Scientist: The target is the RBP-2_0 protein from Opiinae.

Target sequence: MGASTSLEEGFTLENMLEQTNRILREATEVITKCLEMEKRAVEDYEKLAVAQIESAFQTIQEKLSEISKRGAIARQCIDKKTSEFTAIRTTMKCNLLECYNKHDKAMEKLKNERSSVHNDASQFKIDAQKILENCLTSGDTLDCLRSHIGELAKQGSDLLKKFDALVKLEAEERIKWGKLVVQCDKRAIEETQKQATKIIQEIIKCCLVAESTLTE

Starting binder sequence: SIDYTRLVEVLFDAVEEFLEEHGRPEQLARARRAQERARRDPTPEGLVESLRDLLIVLQNVGISEEGSAEAKELSQILGLAAIILMMIQM

Predicted structure:
Amino acid sequence: MGASTSLEEGFTLENMLEQTNRILREATEVITKCLEMEKRAVEDYEKLAVAQIESAFQTIQEKLSEISKRGAIARQCIDKKTSEFTAIRTTMKCNLLECYNKHDKAMEKLKNERSSVHNDASQFKIDAQKILENCLTSGDTLDCLRSHIGELAKQGSDLLKKFDALVKLEAEERIKWGKLVVQCDKRAIEETQKQATKIIQEIIKCCLVAESTLTE
Amino acid sequence: SIDYTRLVEVLFDAVEEFLEEHGRPEQLARARRAQERARRDPTPEGLVESLRDLLIVLQNVGISEEGSAEAKELSQILGLAAIILMMIQM
């Protein structure tokens, strides 16, 4: 079976069943699933960000542990830098969350299309329900229904076209934004490593200066 | 709230009238059995199954002349059945 044809090209059993399945299964369920997935996606990313922070700071802590074994002077030099490591940790968290958030504007097209499909599906249901109810109270229900079938067919066809466009947009944008977020995360991690290395170098210099003062 | 039992009854009455004029006796009998099934089980699930049985019967009606009044009427009946089926499942 090829691409779906519009209802305006004719009412066949296969076309009408396919349209019914698409509206019931995909348009309504996709909207609900997209809202659920957006909430989960934020929570999942926050969990990933925490894991990345913990991994980066485990490596830093190992390096500090080795320096600390050099003695009390080294421990004092490390202690002087505690607030700077806390600041790096906070900055890394902010940068990772910003990686997700700065792509939120680029997701605006997808969010708008989801809303448009949702609103059109809701309006189609309302319009069809009113037509069915009005025709049931008319003097000739069948003739009333016949006079409205073309309008309902067109609205259903337009909804399916919007849904097909949404599916294409979602596929394209998900791949694009996944790559951009990963690249953004890598840069944030590299910046954290650079800042941590600089602080570790300052601790080593602190140790050297303190040792030099004692010998003099 | 939509009275789908009444909508389905209106549809089956139209189908019966159509098949009395343009269908074969076995097609009319099958449509009447689908209608009886809808009357015995008017739950949303029962109405869906009865409408699917009806669509199968109507799909097999042979209209030899495209664009005829009979072909247009059949197309309208098929469209109504499909829309009612869709709305029950939404």

Colleague: All structures and binding outcomes here are computed by a model, and none is measured.

Scientist: The first trial makes the binder replacements Leu7Trp and Leu85Val. Leu7, in helix 1, rests on the target's Leu132 and Leu136, while Leu85, in helix 4, has no consistent contact. What happens?

Colleague: The modelled interaction gets much weaker, and the binder has no reliable placement. Tryptophan may be too bulky for that leucine patch, though the second replacement could contribute. The starting design remains the reference.

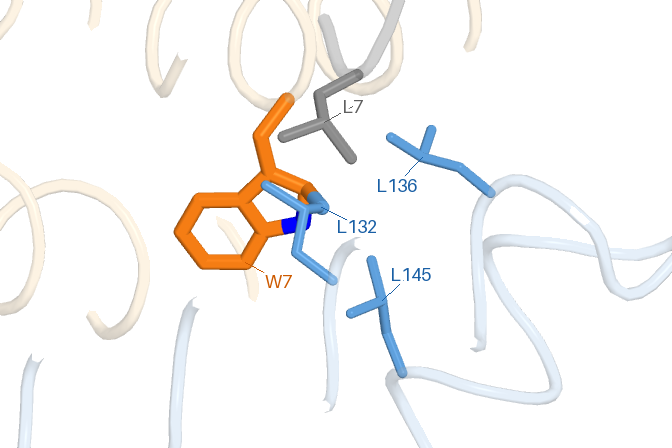
Leu7Trp beside target Leu132, Leu136 and Leu145, with the old side chain gray, the new one orange and target residues blue. Dashes in these pictures mark polar contacts in a single prediction; the description keeps to bonds found in a majority of the models.

Scientist: What about Gln76Glu with Met86Thr, both in helix 4? Gln76 lies against the target's Arg146, and Met86 against its Phe124.

Colleague: Predicted binding is reduced, so neither is kept. The pose is too uncertain to tell whether glutamate pairs with the arginine. Threonine, short and polar, may be a poor substitute for methionine's long nonpolar chain.

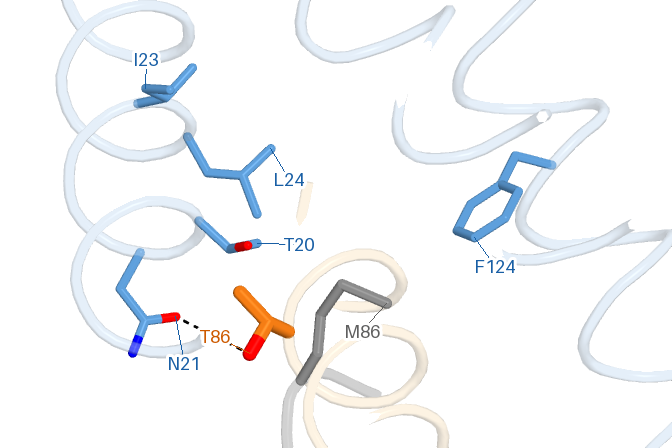
Met86Thr with target Thr20, Asn21, Leu24 and Phe124.

Scientist: Next come Ile2Val and Leu80Ile. Ile2, in the opening loop, touches target Gln129, Leu132 and Glu133; Leu80, in helix 4, touches target Leu145 and Ile149.

Colleague: This pair comes out ahead in the prediction and becomes the reference. Val2 keeps all those partners, Ile80 keeps only Leu145, and binder Leu78 now meets target Gly10. Both positions stay hydrophobic, but the contacts don't clearly explain the gain.

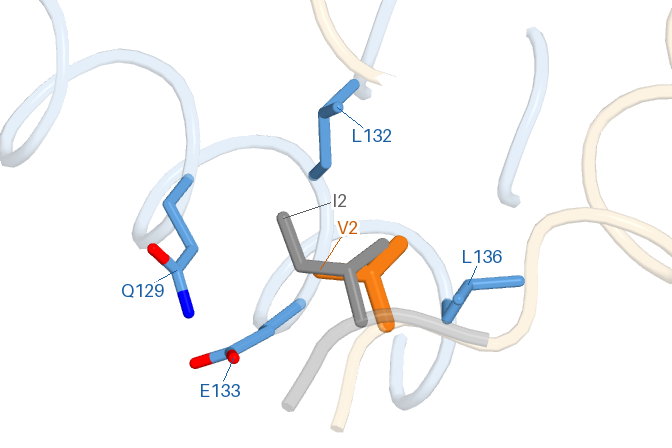
Ile2Val with target Gln129, Leu132, Glu133 and Leu136.

Scientist: And Glu66Asp with Ile80Thr, in helix 4? Glu66 only grazes the target's Thr5, while Ile80 sits on its Leu145.

Colleague: The binder is far less likely to bind, by the model, and has no dependable pose. I suspect threonine, which brings a hydroxyl to a hydrophobic contact, but the two effects aren't separated. The reference stands.

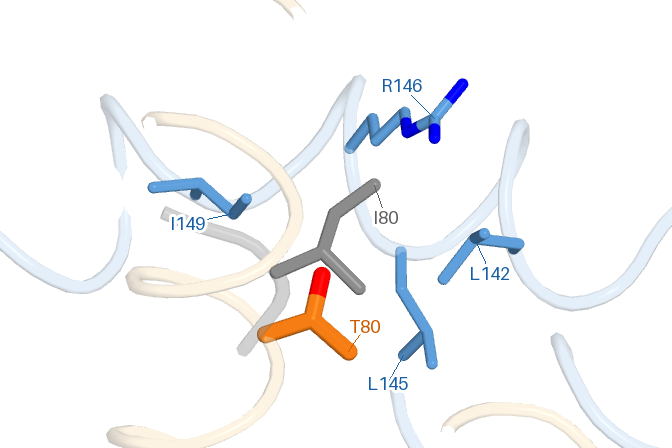
Ile80Thr with target Leu142, Leu145, Arg146 and Ile149.

Scientist: Suppose that same Glu66 changes through Glu66Ala, alongside Ala71Glu. Ala71, also in helix 4, has no regular partner.

Colleague: Predicted binding is essentially unchanged, and we keep the reference. Ala66 brushes target Gly2, and Glu71 lies on target Ser6. These contacts near the start of the target chain seem to matter little.

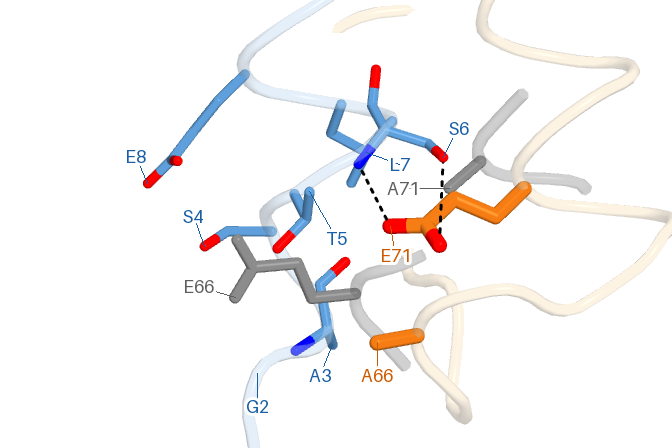
Ala71Glu and Glu66Ala with the target stretch from Gly2 to Glu8.

Scientist: How do Tyr4Phe and Gln76Arg fare? Tyr4, in helix 1, skims target Leu132, and Gln76 still leans on target Arg146.

Colleague: The modelled interface deteriorates, so both are dropped. Phe4 makes the same faint contact, while Arg76 puts a positive charge against Arg146. Repulsion in this pose is plausible, although the opposite charge brought no benefit in the glutamate trial.

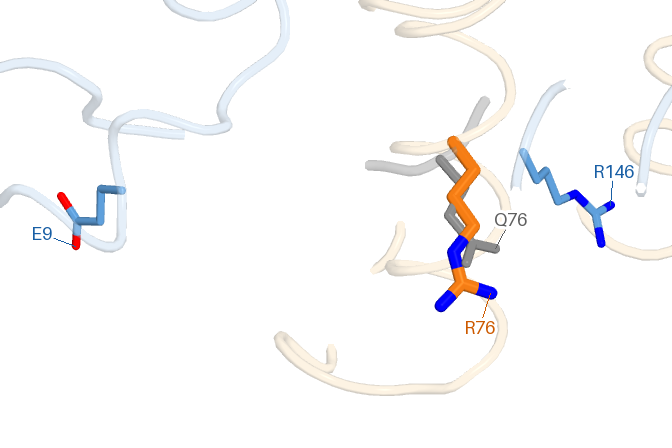
Gln76Arg with target Glu9 and Arg146.

Scientist: Now take Ser1Asn with Leu7Tyr. The binder's first residue hardly reaches target Glu133, and Leu7 is on target Leu132 and Leu136.

Colleague: They fall far behind in the prediction, with no trustworthy pose, and are discarded. Both trials with an aromatic ring at position 7 go badly, suggesting that the site suits a smaller aliphatic side chain, though neither isolates it.

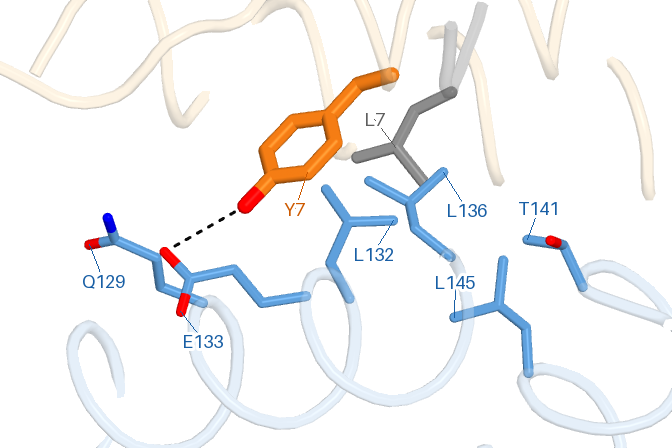
Leu7Tyr with target Leu132, Leu136, Thr141 and Leu145.

Scientist: What do Val15Ala and Ser75Ala do? Val15, in helix 1, has no stable target contact; Ser75, in helix 4, lightly touches target Glu9 and Gly10.

Colleague: The modelled interaction gets stronger, giving a new reference. Ala15 stays out of contact and Ala75 grazes target Leu13, but the pose shifts. Binder Tyr4 gains a hydrogen bond to target Gln129, and binder Glu73 and Ile77 settle against target Arg146 and Ile149. Meanwhile, binder Leu78, Ile80 and Ile83 lose target Gly10, Leu145 and Ile149, respectively. Alanine favors helices, and the benefit may come from reseating the binder.

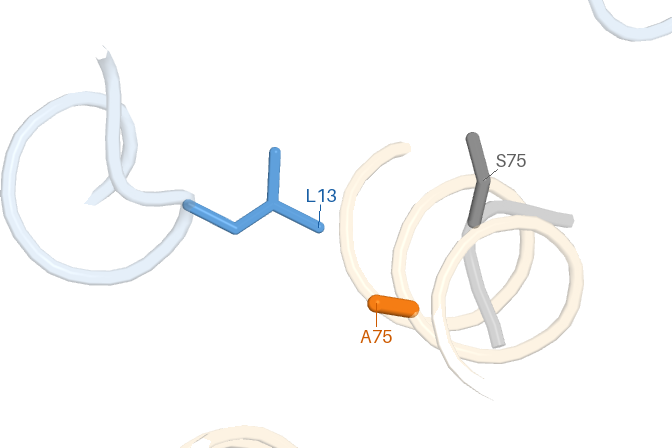
Ser75Ala near target Leu13, with the old binder superimposed on the new pose.

Scientist: Then there are Glu16Ile and Leu55Ala. Glu16, in helix 1, has no lasting contact, whereas Leu55, in helix 3, presses on target Leu13 and Leu17.

Colleague: Predicted binding is improved, and both carry forward. Ile16 has no steady partner, and Ala55 only skims Leu13. Binder Leu74 gains target Leu142 and binder Ile84 gains target Leu152, while binder Val2, Ala14 and Ile77 lose target Leu132, Leu142 and Ile149. A smaller residue at 55 may let helix 4 sit better, but Ile16 could also act indirectly.

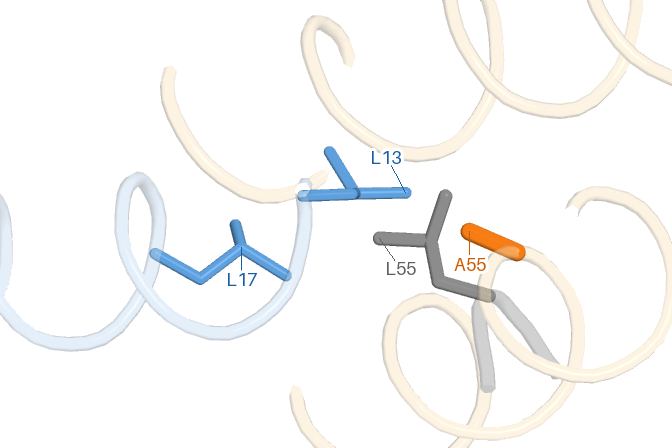
Leu55Ala with target Leu13 and Leu17.

Scientist: Consider Glu73Met with Met87Leu, in helix 4. Glu73 forms a salt bridge with target Arg146, and Met87 nestles among target Leu24, Phe124, Gly156, Leu159 and Leu160.

Colleague: By the model, this design is less likely to bind, so the reference holds. Met73 touches Arg146 but cannot pair with its charge, which is the likeliest cost. Leu87 retains Leu24, Phe124 and Leu159 and adds a backbone hydrogen bond to target Lys125. Binder Arg52 also switches its salt bridge from target Glu14 to Glu18.

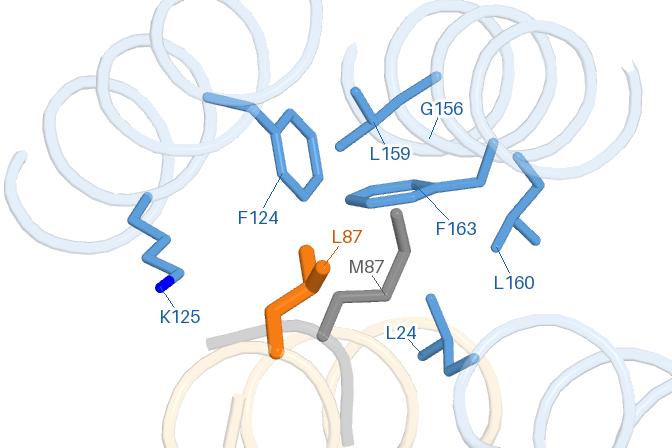
Met87Leu with target Leu24, Phe124, Lys125 and Leu159.

Scientist: What follows from Gln59Phe and Ile84Tyr? Gln59, in helix 3, contacts target Leu13; Ile84, in helix 4, contacts target Leu152.

Colleague: Predicted binding is sharply reduced, and neither stays. No pose is credible, so I can only infer that one or both rings crowd the meeting helices.

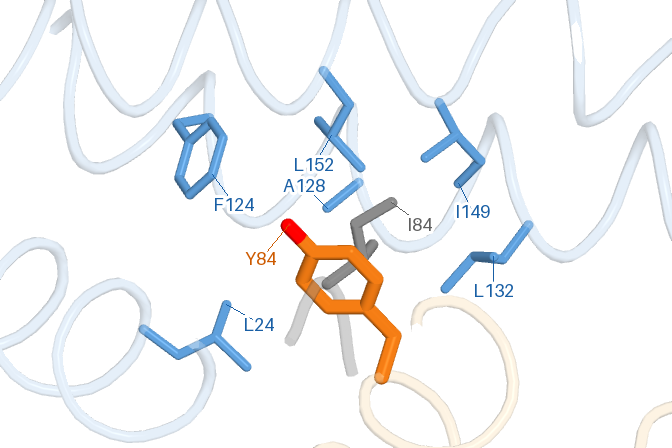
Ile84Tyr with target Phe124, Leu132, Ile149 and Leu152.

Scientist: Another trial pairs Ile83Met with Met87Leu. Ile83, in helix 4, lies on target Leu17 and Thr20, and Met87 occupies the pocket around target Phe124.

Colleague: The modelled interface improves, and this becomes the reference. Met83 reaches target Met16, Ala153 and Gly156; Leu87 fits among target Leu24, Phe124, Gly156, Leu159 and Phe163. Binder Val2 and Ile77 regain target Leu132 and Ile149, and binder Ile84 adds target Phe124, though binder Ile88 loses target Gln129. Flexible methionine may fill the space beside those small residues better. The result also points to Glu73Met as the earlier problem.

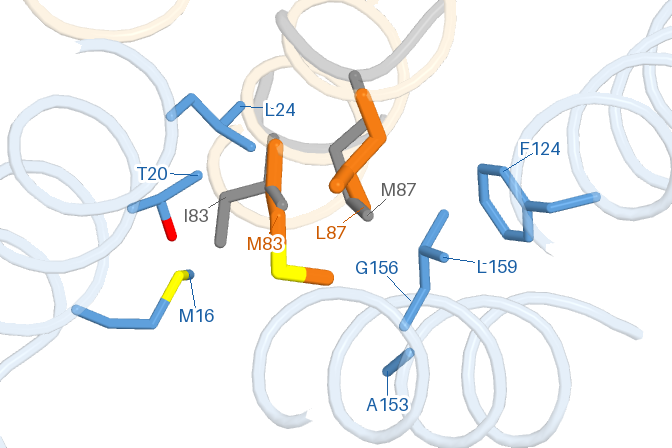
Met87Leu and Ile83Met with target Met16, Leu24, Phe124, Ala153, Gly156 and Leu159.

Scientist: How about Val2Ile and Ile88Val? Val2 touches target Gln129, Leu132 and Glu133, and Ile88, in helix 4, touches target Lys125.

Colleague: The prediction is about level, leaving the reference in place. Ile2 adds target Leu136 and Val88 adds target Phe124, but binder Tyr4 loses its hydrogen bond and binder Leu11 loses target Leu145. These small hydrophobic exchanges may simply balance out.

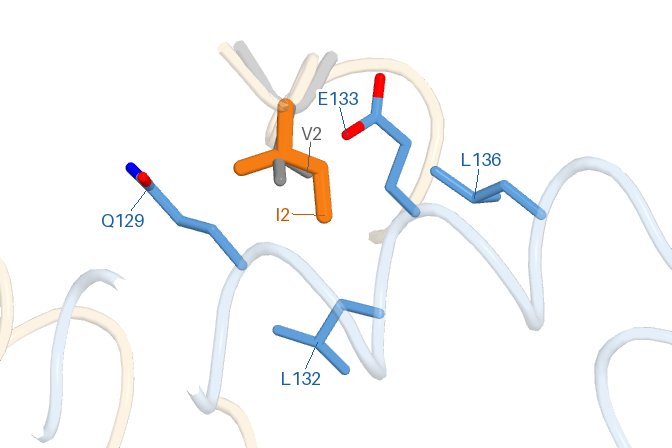
Val2Ile with target Gln129, Leu132, Glu133 and Leu136.

Scientist: And Gly79Phe with Ala82Met, in helix 4? Gly79 just brushes target Leu13, Met16 and Leu17, and Ala82 brushes that same Leu17.

Colleague: The modelled interaction becomes far weaker, so both are set aside. The binder moves, leaving Phe79 grazing target Thr20 and Leu160 and Met82 without a steady partner. Despite some new contacts, binder Met83 loses target Ala153 and binder Ile84 loses target Leu152. The small originals probably allow a close approach that bulk prevents.

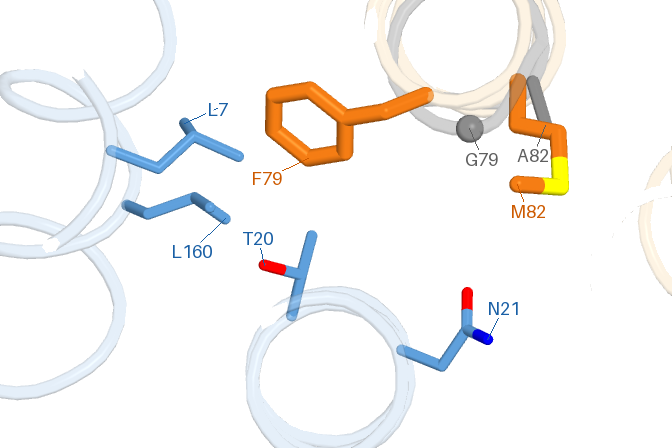
Gly79Phe and Ala82Met near target Thr20, Asn21 and Leu160, with the old binder superimposed on the new pose.

Scientist: Take Gln76Lys and Ile80Val. By now Gln76 has no consistent contact, and Ile80 rests on target Ile149 and Ala153.

Colleague: Predicted binding stays much the same, as does the reference. Lys76 only skims target Gly150, which may be why a positive charge is tolerated in this pose. Val80 keeps both partners and adds target Leu152. Valine resembles threonine in shape, hinting that polarity was the earlier trouble, though the pose has since moved.

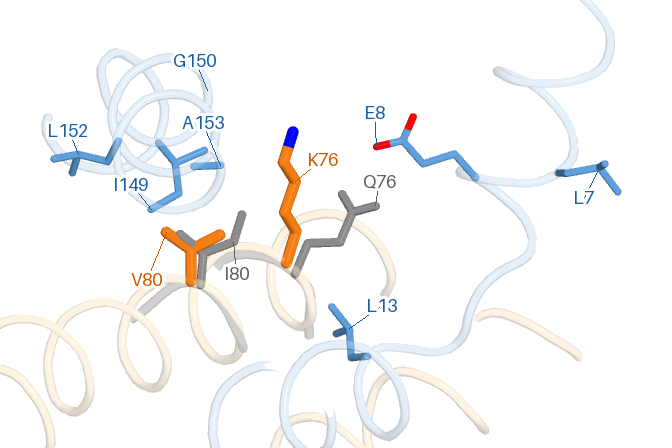
Ile80Val and Gln76Lys with target Ile149, Gly150, Leu152 and Ala153.

Scientist: What of Glu73Lys with Met90Ala? Glu73 pairs with target Arg146, and Met90, in the closing loop, covers target Leu24 and Phe163.

Colleague: The modelled interface deteriorates badly, and neither is retained. Lys73 scarcely touches Arg146, and the salt bridge is gone. Ala90 keeps Leu24 and makes a backbone hydrogen bond to target Lys125, but loses Phe163. Charge reversal and lost hydrophobic cover could both contribute.

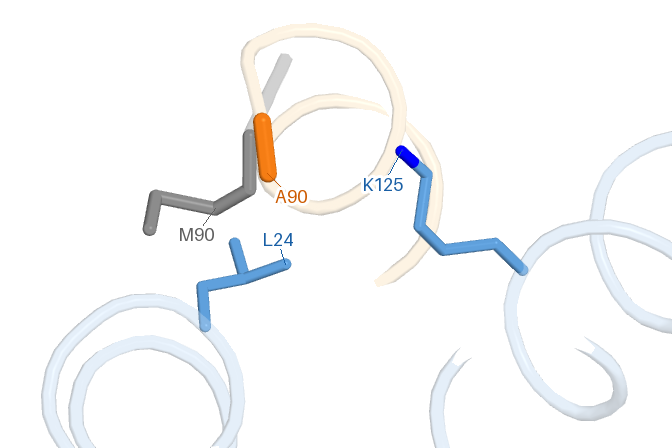
Met90Ala with target Leu24 and Lys125, the old binder overlaid on the new pose.

Scientist: Next are Tyr4Asn and Ile84Ala. Tyr4 hydrogen-bonds to target Gln129, and Ile84 lies against target Phe124 and Leu152.

Colleague: This design comes out roughly even in the prediction, so the reference continues. Asn4 has no steady contact, while Ala84 still reaches both partners. Binder Val2 loses some packing, and binder Val10, Ile77 and Ile80 gain some. The hydrogen bond appears dispensable, and position 84 seems close enough to the target for alanine to serve.

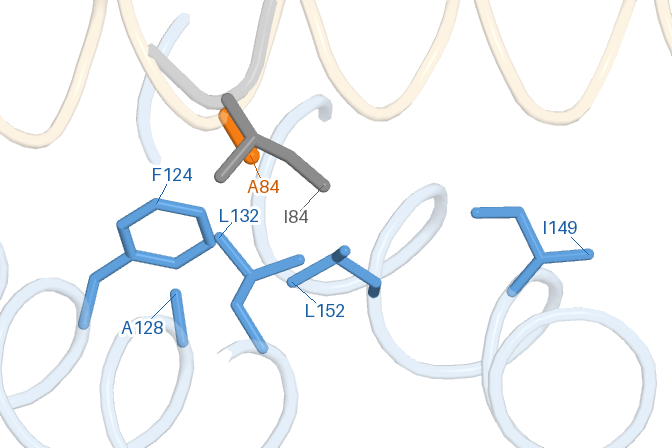
Ile84Ala with target Phe124, Ala128, Leu132, Ile149 and Leu152.

Scientist: And Val2Ile with Met86Ile? Val2 sits on target Gln129, Leu132 and Glu133, while Met86 now lies along target Thr20 and Asn21.

Colleague: The model makes this one much less likely to bind, and it is not kept. Ile2 has the same partners, but the pose shifts and Ile86 meets target Ala27 and Ile31 instead. Since Ile2 was tolerated before, position 86 is the likelier cause. Isoleucine, like threonine, branches near the backbone and may fit poorly where methionine can bend.

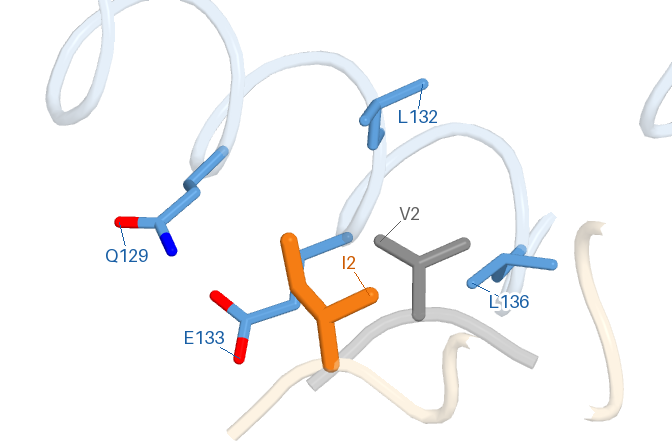
Val2Ile with target Gln129, Leu132, Glu133 and Leu136.

Scientist: Which design is best overall?

Colleague: The reference from the Ile83Met and Met87Leu trial, which also carries Ile2Val, Val15Ala, Glu16Ile, Leu55Ala, Ser75Ala and Leu80Ile. Its predicted binding is greatly improved over the start, and the model is confident in its interface.

Final binder sequence: SVDYTRLVEVLFDAAIEFLEEHGRPEQLARARRAQERARRDPTPEGLVESLRDLAIVLQNVGISEEGSAEAKELAQILGIAAMILMLIQM

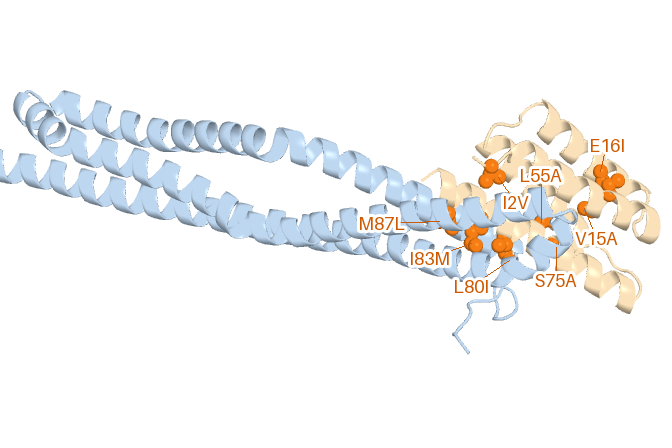
The whole final complex, with the target pale blue, the binder pale orange and side chains that differ from the start as orange spheres.

Scientist: So what does this target want from a binder?

Colleague: The predictions favor a mostly hydrophobic helix 4 laid along the target's helices. Binder Leu74, Ile77 and Ile80 cover target Leu142, Ile149 and Ala153, and Met83 reaches between target Met16 and Gly156. Binder Leu87 and Met90 engage the pocket formed by target Leu24, Phe124, Leu159 and Phe163, with flexible Met86 alongside. Near the binder's other end, aliphatic Val2 and Leu7 cover target Leu132, with Leu7 also on Leu136. Binder Glu73 and Arg52 supply opposite charges for target Arg146 and Glu14.

Because replacements came in pairs, the cautions are inferences. The predictions favor keeping binder positions 55, 75, 79 and 82 small and position 73 acidic. They argue against aromatic rings at 7, 59 and 84, a polar side chain at 80, and branching near the backbone at 86.